Student: What surface of the FlgN family protein from Thermodesulfobium does this minibinder cover?

The target sequence is: MKLLDDAVDILEQEKDILIADDVKGLVEITQKKEKVFKLLENALKNRRFLPSEKKEVLSRLEEIKKLNERNMHLLSVAKALNEYTLKICGIPMLEGKPIQNFSFEAKI

The starting binder is: MSEEKLIDAILEVIMIFFSIEDLIEALKSGNVTKEDKEELKELDKRIKELKKEVVEILENDPDSKETQGLYSYFMSVVKDFKIVKRRIKRR

Tutor: It covers a mostly helical face, where hydrophobic target residues such as F37, L44, L58 and L61 lie among charged ones such as K33, E41, K54 and K65. The binder's first helix runs along it, and its third helix reaches target K45. Every structure and outcome here is a computed prediction, not a measurement. Each step is compared with the parent, the best design so far.

Student: What does I to V at position 7, in the first helix, do?

Tutor: It scores level with the parent, which stays. Valine touches target K33, F37 and N68 just as isoleucine does, so the extra carbon seems dispensable.

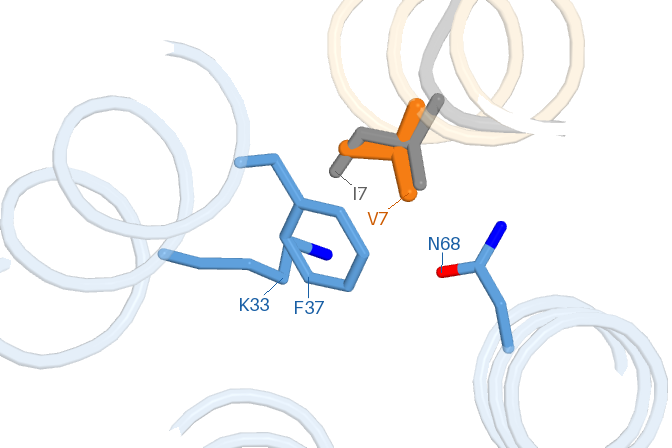
I to V at position 7 beside target K33, F37 and N68, with the old side chain gray, the new one orange and target residues blue. Throughout, dashed lines are the polar contacts of just the one model drawn; the text follows the consensus of the predictions, so the two can differ.

Student: And I to L at position 14 with E to D at position 21, along the same helix?

Tutor: Predicted affinity is about the same, so neither is kept. Leucine still rests against target L44 but leaves E41. The shorter aspartate holds the salt bridge to target K54 and loses the one to R48. Together, these conservative substitutions appear tolerated.

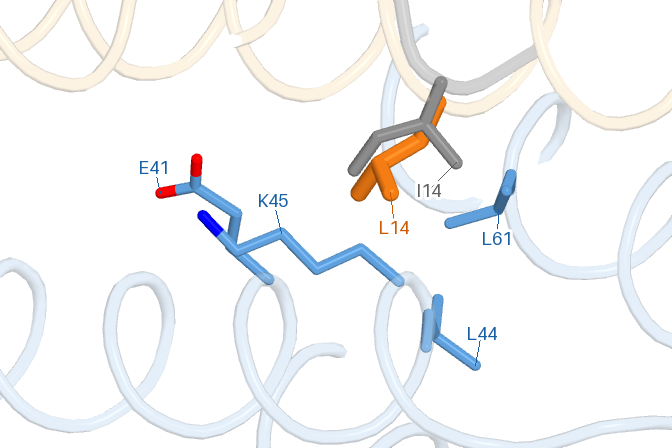
I to L at position 14, with target E41, L44, K45 and L61.

Student: What about K to E at position 5 with M to K at position 15, also in that helix?

Tutor: This pair is expected to hurt, and the variant has no reliable placement on the target. In the parent, K5 only grazes target M72, while M15 lies against target L58, L61 and E62. A charge beside those leucines is the likelier cause, though the pair cannot establish that.

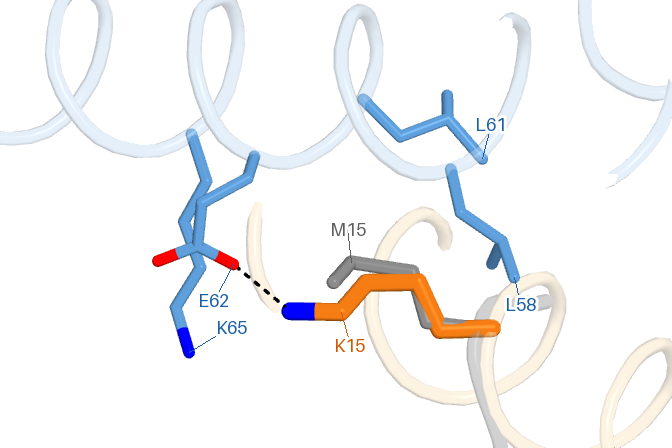
M to K at position 15, with target L58, L61, E62 and K65.

Student: Suppose we combine E to Y at position 12 and I to K at position 14.

Tutor: Predicted affinity decreases sharply, leaving the new contacts uncertain. The parent's first helix sets E12 against target K65 and I14 against target E41 and L44. Losing an acid near the lysine could matter, as could putting a charge against the leucine.

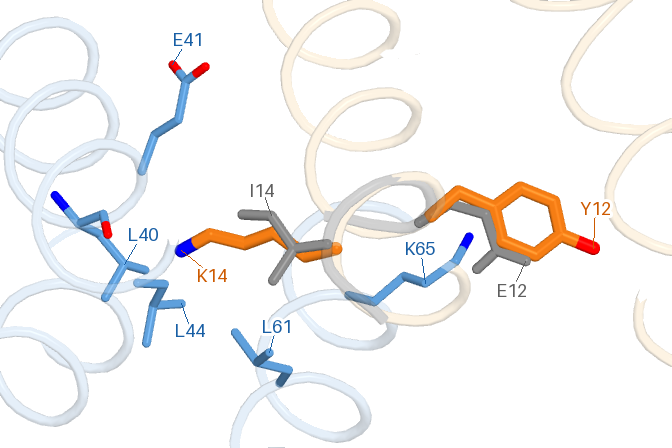
I to K at position 14 and E to Y at position 12, laid onto the parent's pose near target L40, E41, L44, L61 and K65.

Student: How does L to K at position 11 fare?

Tutor: It scores far below the parent, with no dependable pose. Binder L11, in the first helix, nestles against target F37, I64 and K65. Lysine would bring a positive charge into a largely nonpolar spot beside another lysine, which probably explains the drop.

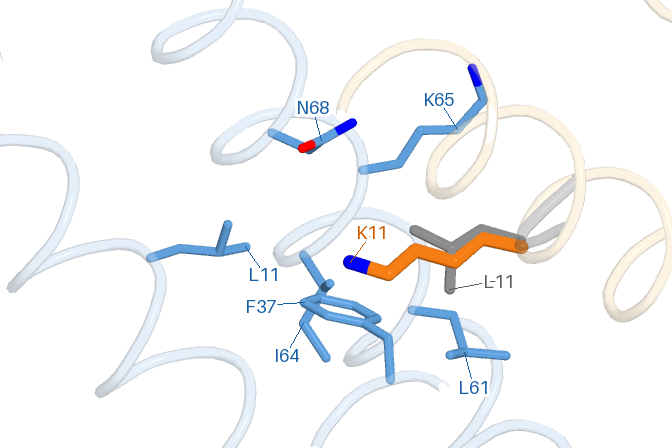
L to K at binder position 11, laid onto the parent's pose near the target's own L11, F37, L61, I64, K65 and N68.

Student: And K to L at position 5 with L to P at position 11?

Tutor: That is expected to be a much weaker binder, and its position on the target is unresolved. Binder K5 has little contact to lose. Proline, however, removes the leucine's reach toward target F37 and I64 and lacks the backbone hydrogen a helix needs. I suspect it, although both substitutions arrive together.

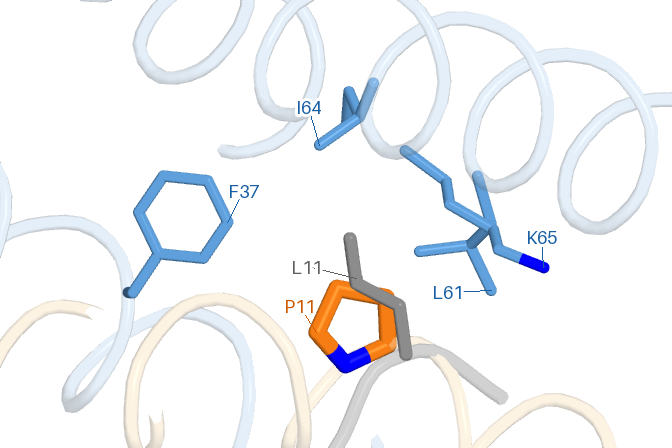
L to P at position 11, with target F37, L61, I64 and K65.

Student: Over in the third helix, what does Y to V at position 73 do?

Tutor: Predicted affinity falls steeply, and no convincing complex emerges. The parent's tyrosine leans on target K45. Valine may be too short to reach it, and its branching near the backbone suits helices poorly.

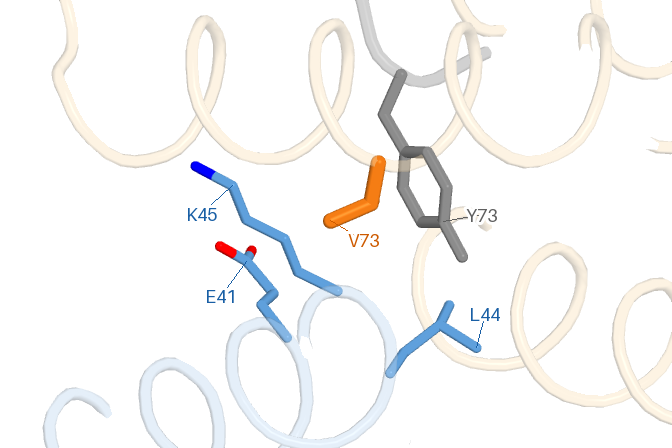
Y to V at position 73, with target E41, L44 and K45.

Student: What about Y to R at position 73?

Tutor: It scores far below the parent too, again without a trustworthy pose. Arginine has the length, but it would replace a neutral ring with a positive charge next to target K45, so repulsion is plausible.

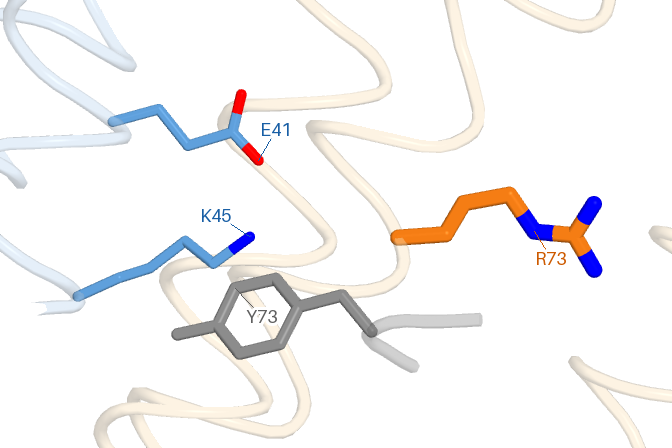
Y to R at position 73, laid onto the parent's pose near target E41 and K45.

Student: Back in the first helix, how does F to P at position 18 do?

Tutor: It is expected to hurt greatly, and the binder's placement becomes uncertain. Binder F18 fits against target F49, K54 and L58. Proline removes that broad nonpolar surface and may kink the helix, and this step cannot separate those effects.

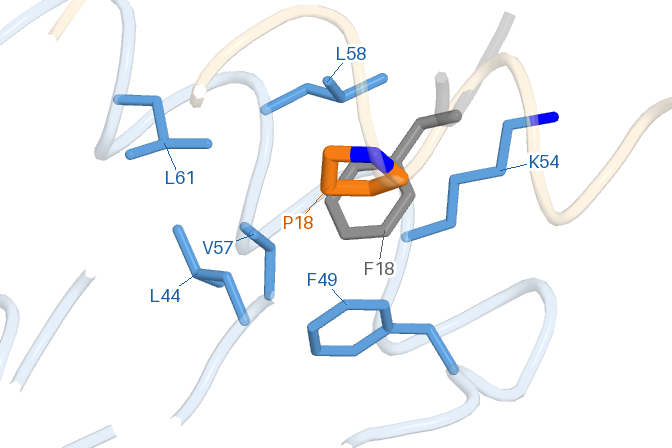
F to P at position 18, with target L44, F49, K54, V57, L58 and L61.

Student: What happens with D to S at position 8 and I to N at position 14?

Tutor: Predicted affinity decreases greatly, with no credible pose to inspect. Serine cannot make the salt bridge that D8 forms from the first helix to target K65, and asparagine is a polar substitute for isoleucine against target L44. Either could be responsible.

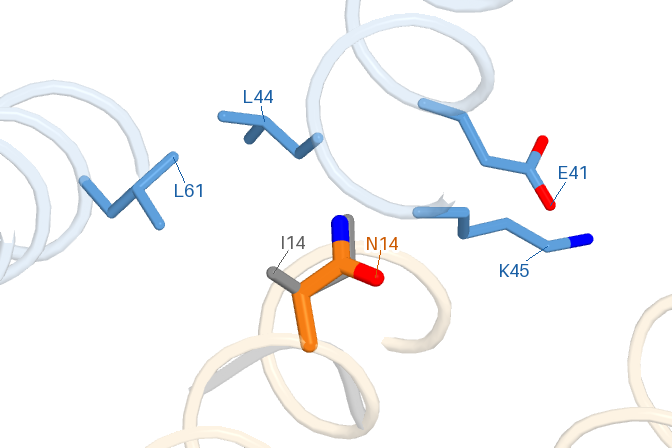
I to N at position 14, laid onto the parent's pose near target E41, L44, K45 and L61.

Student: And M to F at position 15?

Tutor: The variant is expected to be a weaker binder, and its contacts cannot be read reliably. Hydrophobicity alone seems insufficient here. Flexible methionine may settle among target L58, L61 and E62 in a way that a rigid ring cannot.

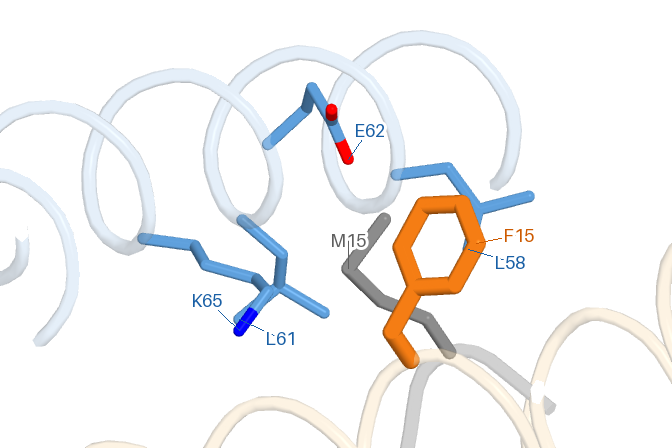
M to F at position 15, with target L58, L61, E62 and K65.

Student: What of L to Q at position 11 with E to L at position 21?

Tutor: The pair scores far below the parent and finds no settled pose. Glutamine puts a polar group where leucine meets target F37 and I64, while leucine at 21 cannot form salt bridges to target R48 and K54. Both substitutions mismatch their surroundings, so I cannot single one out.

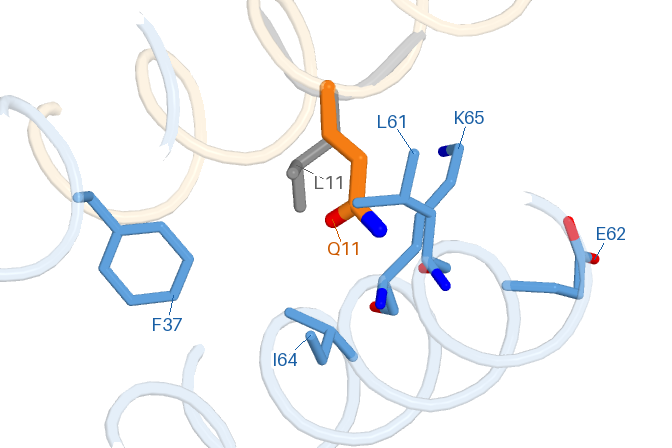
L to Q at position 11, laid onto the parent's pose near target F37, L61, E62, I64 and K65.

Student: What does E to Y at position 4, early in the first helix, do?

Tutor: Predicted affinity increases greatly, and this becomes the parent. The glutamate has a salt bridge to target K33 but sits close to the like-charged target E14. Tyrosine gives up that bridge, hydrogen-bonds to E14 and spreads against E14, N71, M72 and L75, keeping the backbone hydrogen bond with N68. Binder M1 also settles on target M72. Replacing repulsion with a hydrogen bond and broader packing probably accounts for the gain.

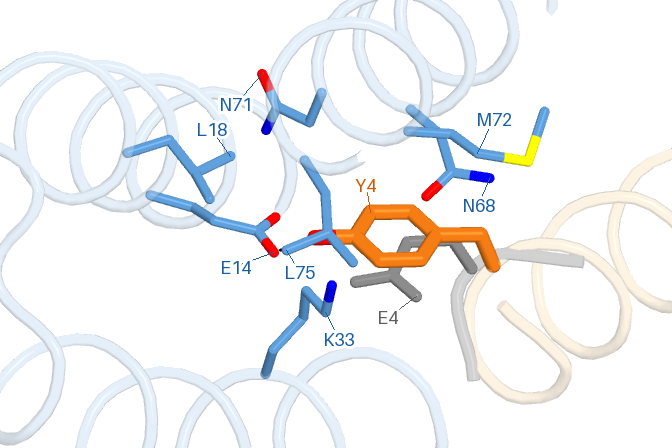
E to Y at position 4, with target E14, L18, K33, N68, N71, M72 and L75.

Student: With Y4 in place, what about M to N at position 75, in the third helix?

Tutor: It scores about the same and is not kept. Neither side chain makes lasting contact with the target, which fits the lack of effect.

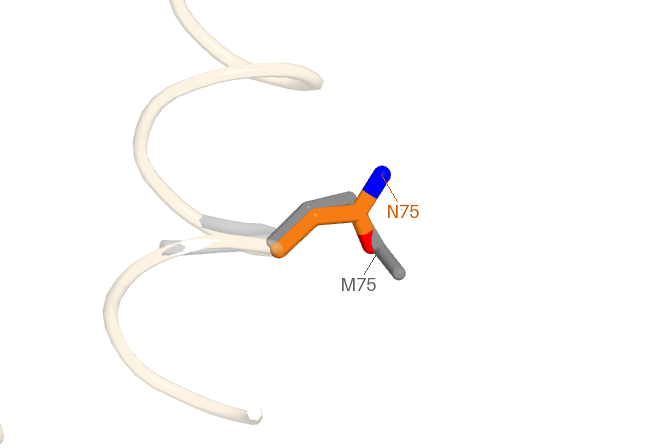
M to N at position 75, with no target residue close enough to draw.

Student: And Y to L at position 73?

Tutor: Predicted affinity hardly moves, so tyrosine stays. Leucine rests on target K45 as well, suggesting that a neutral side chain with enough reach will do. Valine and arginine are judged on the earlier parent, though, so comparison with them is imperfect.

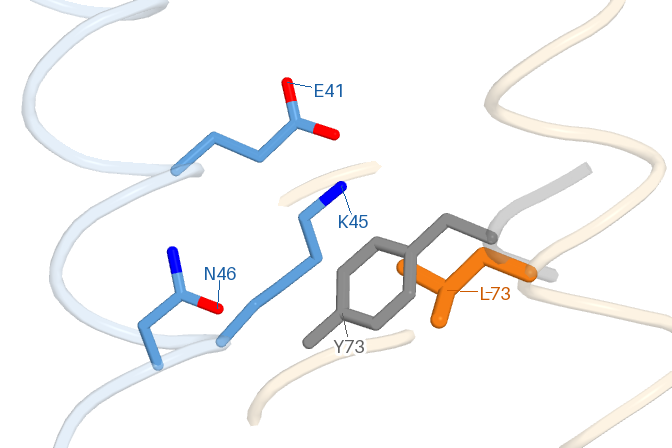
Y to L at position 73, with target E41, K45 and N46.

Student: How about I to T at position 7 with E to D at position 25, both in the first helix?

Tutor: The pair is expected to help, and both carry forward into a new parent. Threonine keeps contact with target F37 and N68 but leaves K33. At 25, glutamate only brushes target R48, whereas aspartate forms a salt bridge with it. That bridge is an attractive explanation, but neither substitution appears alone.

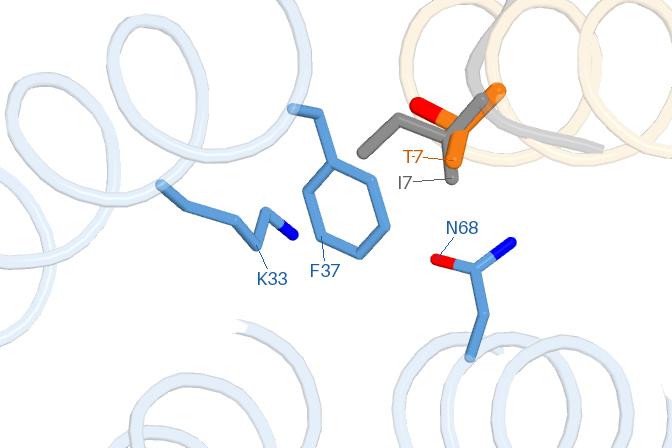
I to T at position 7, with target K33, F37 and N68.

Student: What does D to G at position 22, in the same helix, do?

Tutor: It scores below the parent and is dropped. Aspartate's salt bridge to target K54 disappears, with glycine scarcely reaching the lysine, and binder F18 loses its packing and backbone hydrogen bond there too. Glycine may also loosen the helix. That bridge also vanishes in the step pairing L14 with D21, without a penalty, so its loss may not be the whole explanation.

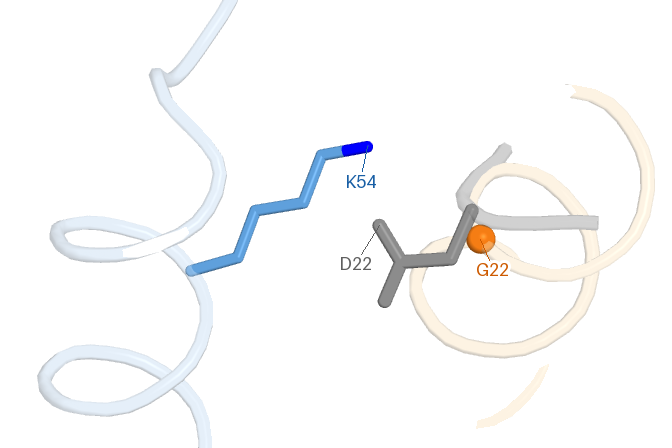
D to G at position 22, with target K54.

Student: Which design comes out best overall?

Tutor: The one with E to Y at position 4, I to T at position 7 and E to D at position 25. It scores far above the start, and its interface is predicted with confidence.

Its sequence is: MSEYKLTDAILEVIMIFFSIEDLIDALKSGNVTKEDKEELKELDKRIKELKKEVVEILENDPDSKETQGLYSYFMSVVKDFKIVKRRIKRR

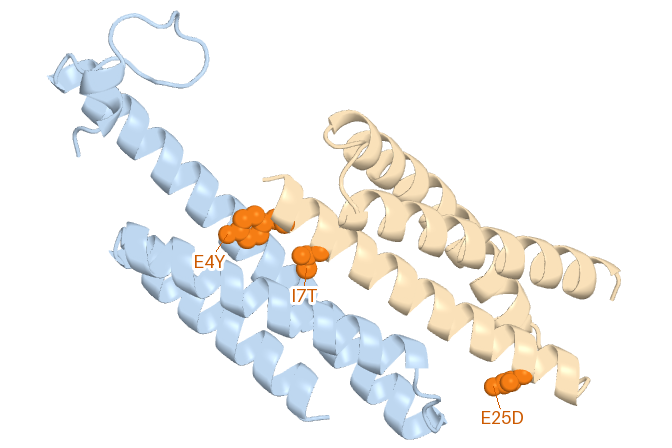
The whole final complex, with the target pale blue, the binder pale orange and side chains that differ from the start as orange spheres.

Student: So what does this target want from a binder?

Tutor: The predictions favor a continuous first helix with a nonpolar middle: binder L11 by target K65, isoleucine or leucine at 14 against L44, flexible M15 against L58 and L61, and F18 against F49 and L58. At one end they favor tyrosine at 4, hydrogen-bonding to target E14 and covering M72 and L75. Position 7 accepts isoleucine, valine or threonine.

Acids suit the target's basic residues, with binder D8 and E12 facing K65, and binder E21, D22 and D25 facing the R48 and K54 patch. In the third helix, tyrosine or leucine at 73 suits target K45.

The predictions disfavor proline or glycine at the first-helix contacts tried, lysine at 11, phenylalanine at 15, and valine or arginine at 73. Other polar or charged replacements at 11, 14 and 15 also look unfavorable, though that evidence comes from paired substitutions.